# Mutations in a helical minibinder against a HAMP domain-containing protein

The starting design is an 87-residue, three-helix minibinder that lies along the helices of a HAMP domain-containing protein from a Myxococcales bacterium.

Target: MIISLDVAQRIRVELTRLKRLRDGVLDAARAGDPSRTLTRAEELGCALDNTLGLVDAVLEAVEEDQPSGLEPQPALPRAPRARPTALRSKRGS

Starting design: MTLLELAEAINERFERRIERAERYPDSPGLRFILAILRLKKDMVAALMRLVANGDVDEARRILDRYERRFERRLNAYERRLRRRRRR

Co-folded model of the target and the binder:
Amino acid sequence: MIISLDVAQRIRVELTRLKRLRDGVLDAARAGDPSRTLTRAEELGCALDNTLGLVDAVLEAVEEDQPSGLEPQPALPRAPRARPTALRSKRGS
Amino acid sequence: MTLLELAEAINERFERRIERAERYPDSPGLRFILAILRLKKDMVAALMRLVANGDVDEARRILDRYERRFERRLNAYERRLRRRRRR
């Protein structure tokens, strides 16, 4: 599995945002405001869902790129008469 | 809902992703994803527990430590990707 630089950069941007949200939780707690503390913590939890979405997208891309089930390698490579004319339907040339 | 209950709810969502990711073949990218997931899960649990106990200064110190670990993981993985692409 290879995580692209784009995905790594998005995780870095999320880290910066999460730092501000974590500081918000601490600021509310230091102010002695339990209701705000919980609200800020809920906001942090929702923001963490972005990380989960990125992970989901990465894992889905890996499955498409290197499926290990029965489908890709074993079926196609071993016999791909590969060149069925069908693949050239738009060859026009 | 309490901070601890919220922390548990967040941890359950992260644990499900960790379990899904652990089914994939081992690789540097998978190790990076698992490290990020585990660090965030542990950070949230520690933050909420310490704040619920009134340990705000300790929570800040722990968060600073987690942030440095996050940055080290990101920096190391980005260097790995640049090395593979450059030469």

Binder helix 1 follows the target from T37 to L59, helix 2 meets hydrophobic target residues including I11, L18 and V55, and helix 3 runs from target R30 back toward L5. Salt bridges accompany these nonpolar contacts. All structures and outcomes here are computed, and none has been tested experimentally.

Mutations are always in the binder. Each variant is compared with its parent, the best design up to that point.

## 1. G29L, K40L, R85M

Modelled in complex with the target, this variant appears to be a stronger binder. Binder G29 offers only a backbone hydrogen bond to target M1, whereas L29 reaches target V58. L40 gives up the lysine's contacts with target L18, L48 and T51 and meets target L15. M85 finds target L5, which the arginine does not hold. Nonpolar side chains plausibly suit these nonpolar partners, although their contributions cannot be separated. All three are carried forward in the new parent.

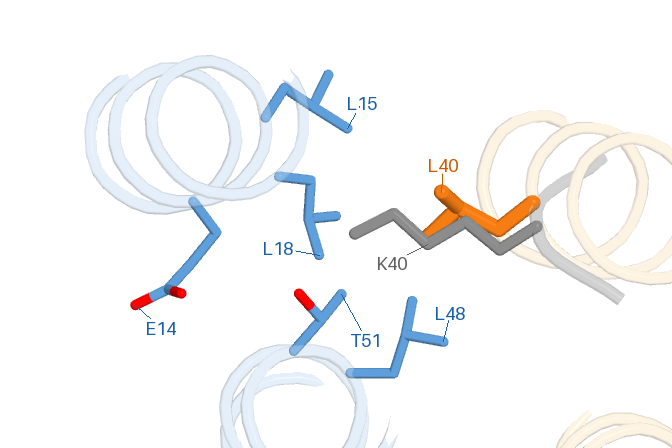
K40L near target L15, L18, L48 and T51, with the old side chain gray, the new one orange and target residues blue. In every panel, a dashed line is a polar contact in that particular model; the text follows the consensus of the predictions, so the two can differ.

## 2. I33V, L37D, L74R

These mutations are predicted to be highly unfavorable for binding, and no reliable complex emerges. In the parent, binder I33 and L37 rest against target V55, and L74 covers target I11, R12 and L15. Burying two new charges, one beside a target arginine, is a likely cause.

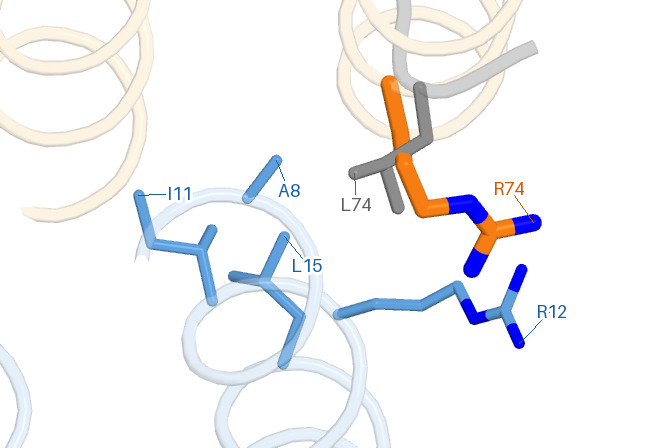
L74R with target A8, I11, R12 and L15.

## 3. I33V, V56I, D64N

The computed effect on complex formation is negligible, so the parent stays. Binder V33 still reaches target V55, I56 keeps target L26, A29 and R30, and position 64 has no lasting partner either way. These conservative changes appear tolerated, which suggests that I33V alone does not explain variant 2.

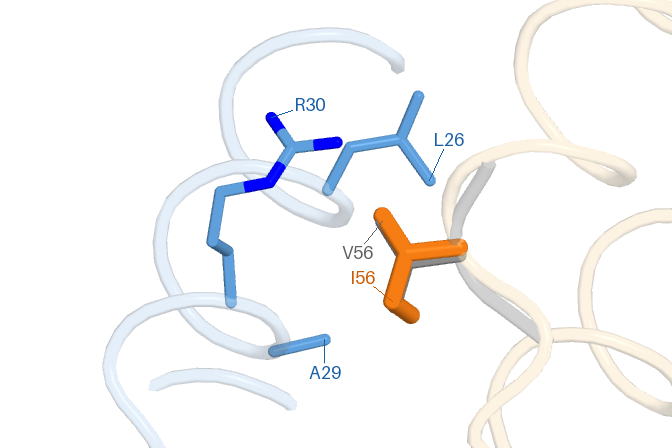
V56I beside target L26, A29 and R30.

## 4. F14L, L63F, N75D

Prediction places this variant far below the parent. Binder L14 retains target L52 but loses L48, while F63 retains target R22 but loses L26. D75 turns a hydrogen bond to target R12 into a salt bridge, which apparently cannot offset the reduced hydrophobic contact.

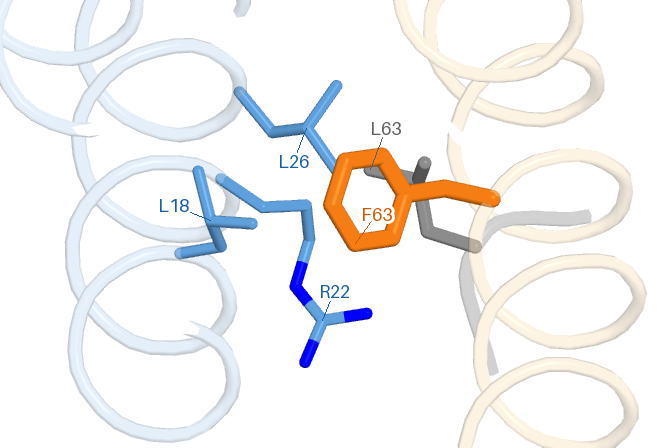
L63F among target L18, R22 and L26.

## 5. R20Q, F70A, E78D

In the modelled complex, this variant binds less favorably than the parent. Binder R20 bridges to target D56 and E63 and lies against L59, but Q20 only grazes D56. A70 scarcely reaches target L15, and D78 loses the glutamate's salt bridge to target R12. Each replacement is shorter, so lost reach may be the common problem.

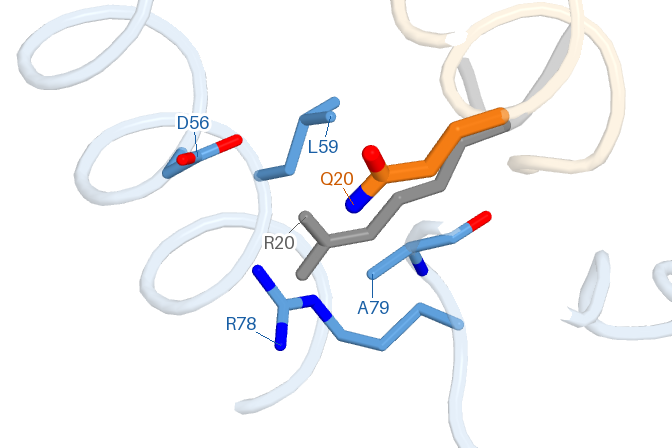
R20Q with target D56 and L59.

## 6. L47F, V56L, A59E

The model makes this variant a much weaker binder. Binder F47 adds target V25 and L44 to the leucine's partners, R22 and L26. L56 lets go of target L26, and the charged E59 moves against it. Binder L63 also loses that leucine, so a disturbed fit around target L26 may outweigh the added contacts.

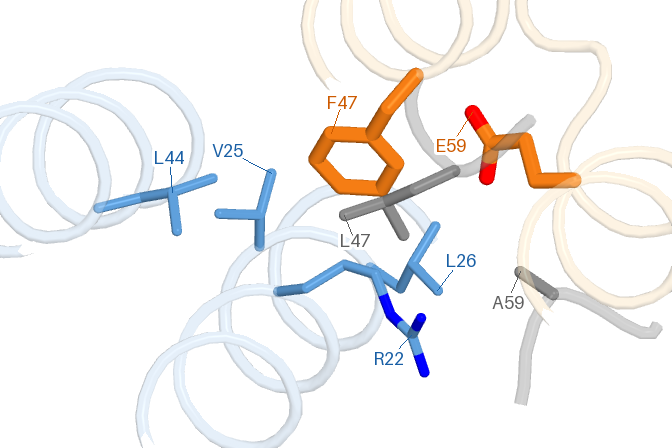
L47F and A59E around target R22, V25, L26 and L44.

## 7. F32Y, I33T, M85R

This combination is expected to be very unfavorable for binding. Binder Y32 trades target I11 for I3, and T33 moves from target V55 to V58 and L59. Restoring R85 nearly removes the contact with target L5. Since valine is tolerated at 33, threonine's polarity is more suspect than its size, though all three mutations add polar groups to hydrophobic sites.

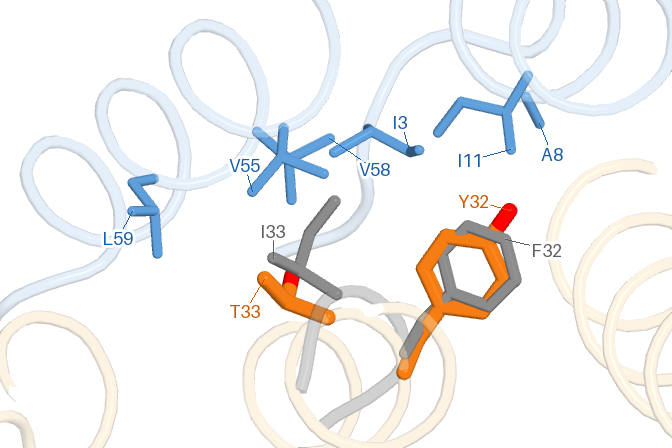
I33T and F32Y with target I3, I11, V55, V58 and L59.

## 8. F14W, R17N, V51Y

The predicted consequence for complex formation is a large loss, and the binder shifts on the target. Like the earlier leucine, binder W14 keeps target L52 but not L48. N17 hydrogen-bonds to the backbone of target L52, giving up V55 and the D56 salt bridge. Y51 loses target V25. The two bulkier residues may not fit the original arrangement.

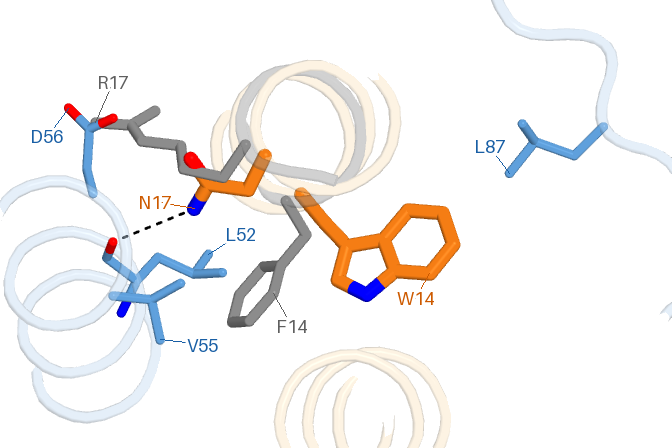
R17N and F14W near target L52, V55 and D56.

## 9. I10L, R20Q, L63Y

This variant is computed to fall well short of the parent. Binder L10 contacts target G45 instead of L48, and Q20 loses both of the arginine's salt bridges. Y63 reaches target L18, K19 and the backbone of L15 but, like F63, abandons L26. An aromatic ring may sit poorly here, although the accompanying losses could explain the result.

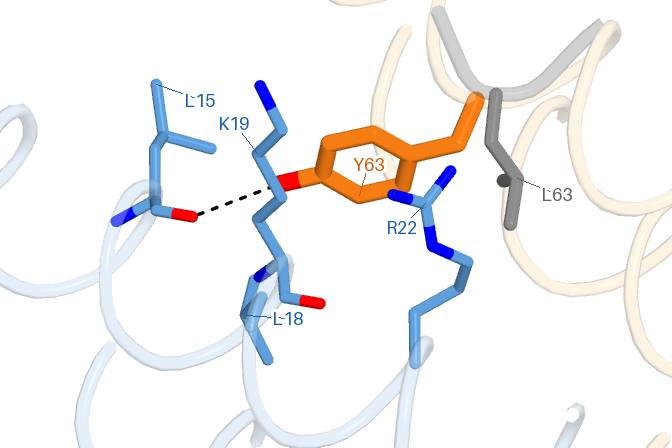
L63Y with target L15, L18, K19 and R22.

## 10. R17I, L74E, E78Y

This variant is modelled to bind far less favorably than the parent. Binder I17 keeps target L52 and V55 but cannot pair with D56. E74 gains a salt bridge to target R12 while losing I11 and L15. Y78 surrenders its own bridge to R12 for nonpolar contacts and hydrogen bonds to the backbone of target A8 and Q9. Moving the acid into a hydrophobic site seems a poor exchange.

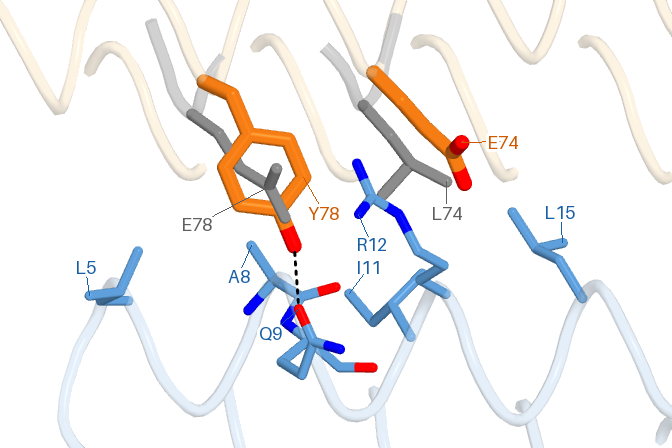
E78Y and L74E along target L5, A8, Q9, I11, R12 and L15.

## 11. R20Q, L47A, Y77W

In the predicted complex, this variant is a far weaker binder. Binder Q20 again leaves the target's acidic residues unpaired, and A47 no longer reaches target R22 or L26. W77 swaps target A8 for S4, with a hydrogen bond to its backbone. That bond is probably too little to replace two lost anchors.

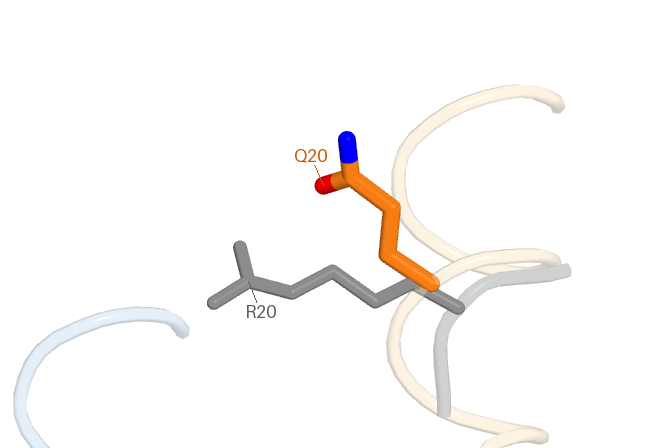
R20Q, with no target residue near enough to be drawn.

## 12. L6V, F14R, E78L

These mutations are computed to be strongly unfavorable, leaving no trustworthy bound arrangement. In the parent, binder L6 meets target A41 and E42, F14 covers target L48 and L52, and E78 pairs with target R12. Placing a charge between two leucines while removing a salt bridge could account for this.

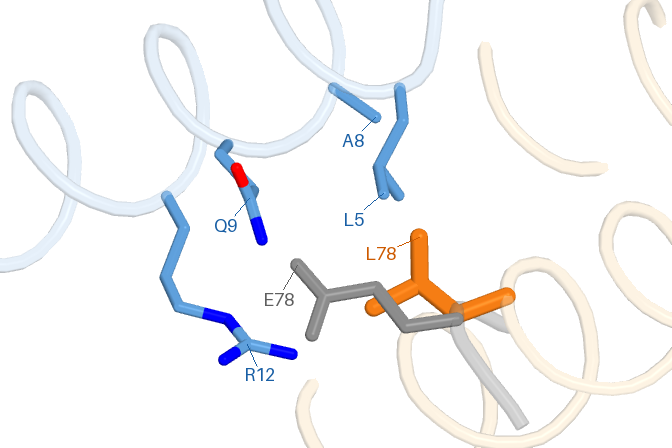
E78L near target L5, A8, Q9 and R12.

## 13. R13Q, D57Q, E67Q

Complex formation is predicted to be essentially unchanged, and the parent is retained. Binder Q13 loses the salt bridge to target D49, while position 57 only brushes target R30 before and after. Q67 still lies against target K19 without the charge pairing. These two bridges appear dispensable, perhaps because water competes for them.

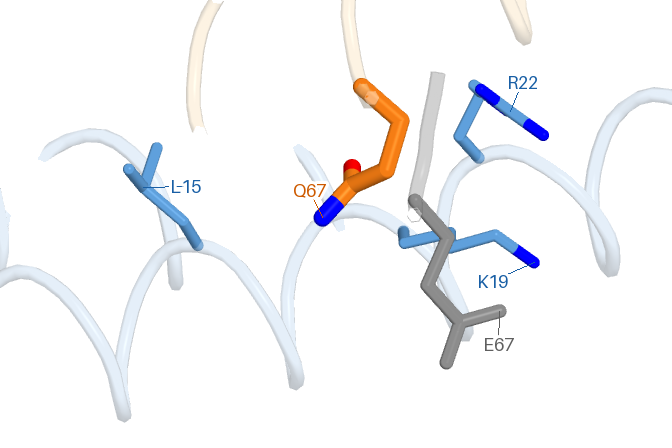
E67Q with target L15, K19 and R22.

## 14. V51A, Y77Q, M85K

The calculation ranks this variant far beneath the parent. Binder positions 51, 77 and 85 lose target V25, A8 and L5 respectively, and none finds a replacement. Smaller or more polar side chains presumably leave these nonpolar patches uncovered.

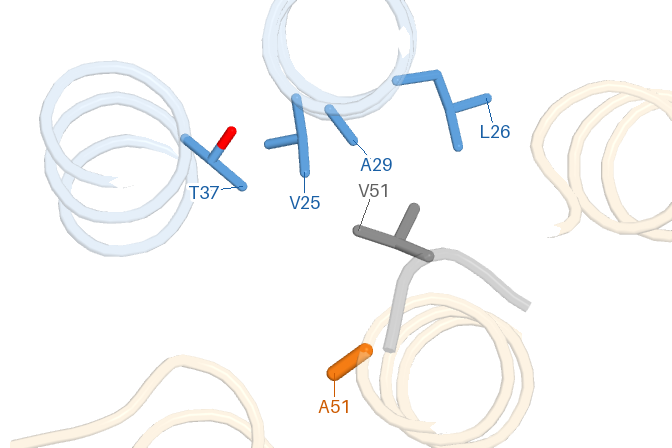
V51A near target V25, L26, A29 and T37.

## 15. E67F, F70L, L74V

In the modelled complex, this variant binds more favorably than the parent. Binder F67 spreads across target L18, K19 and R22, whose long side chains offer hydrocarbon surface to a ring. Binder E71 takes over the salt bridge to target K19. L70 keeps target L15, and V74 trades target I11 and L15 for A8 while staying against R12. The smaller residues may complement the new ring, but no mutation is tested alone. All three enter the new parent.

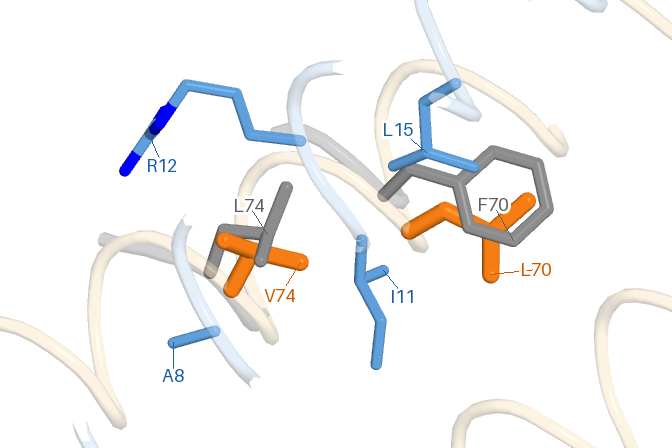
L74V and F70L with target A8, I11, R12 and L15.

## 16. R17H, Y24M, I33L

As modelled, this variant seems no different as a binder, so the parent stands. Binder H17 keeps target L52 and V55 and hydrogen-bonds to D56, suggesting that a full salt bridge is unnecessary. M24 holds target L59 and E63 but drops V62 and Q66. L33 keeps target V58 and loses V55. These reductions have no evident net cost.

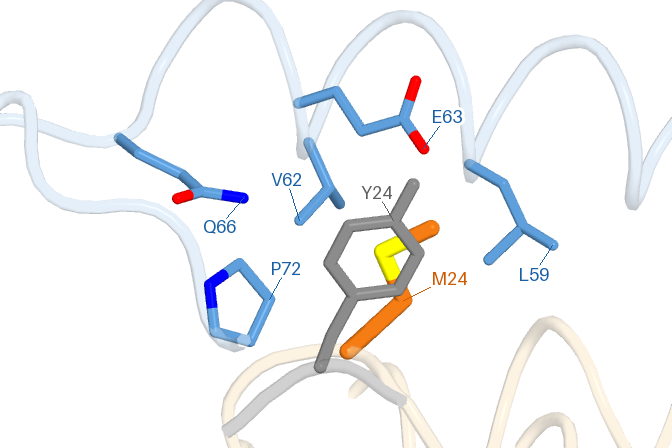
Y24M beside target L59, V62, E63 and Q66.

## Final design

The best design is variant 15, which carries G29L, K40L, E67F, F70L, L74V and R85M. Its interface is predicted with confidence and ranks far above that of the starting design.

Final sequence: MTLLELAEAINERFERRIERAERYPDSPLLRFILAILRLLKDMVAALMRLVANGDVDEARRILDRYFRRLERRVNAYERRLRRRMRR

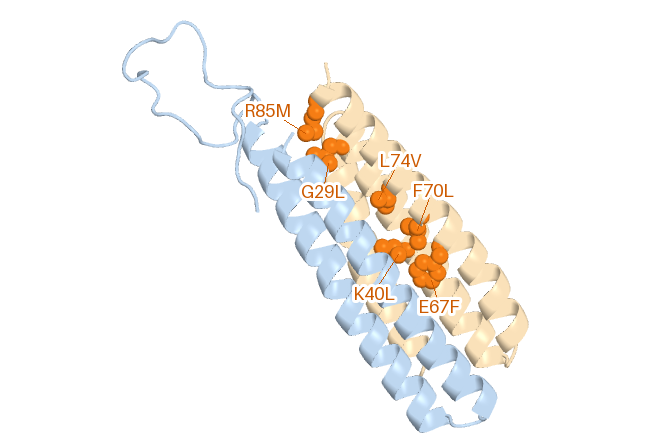
The final complex, with the target pale blue, the binder pale orange and side chains that differ from the start as orange spheres.

## What the target wants

The predictions favor a continuous, closely fitted hydrophobic surface, with the caution that every mutation is assessed in a group. On helix 1, they favor I10 and F14 against target L48 and L52. On helix 2, they favor leucine at 29, 37, 40 and 47, F32, V51, and an aliphatic residue at 33 facing target V55 or V58. On helix 3, they favor valine or isoleucine at 56, L63, F67 over target L18, K19 and R22, L70 and V74 near target L15 and A8, Y77, and M85 against target L5.

The favored polar contacts join binder R20 to target D56 and E63, binder E78 to target R12, and an arginine or histidine at 17 to target D56. The charges of binder R13, D57 and E67 appear optional.

The predictions argue against charges at binder positions 14, 37, 74 and 85, aromatic residues at 47, 51 and 63, and alanine at 47, 51 and 70. Added contacts are not expected to help when they displace the existing hydrophobic fit.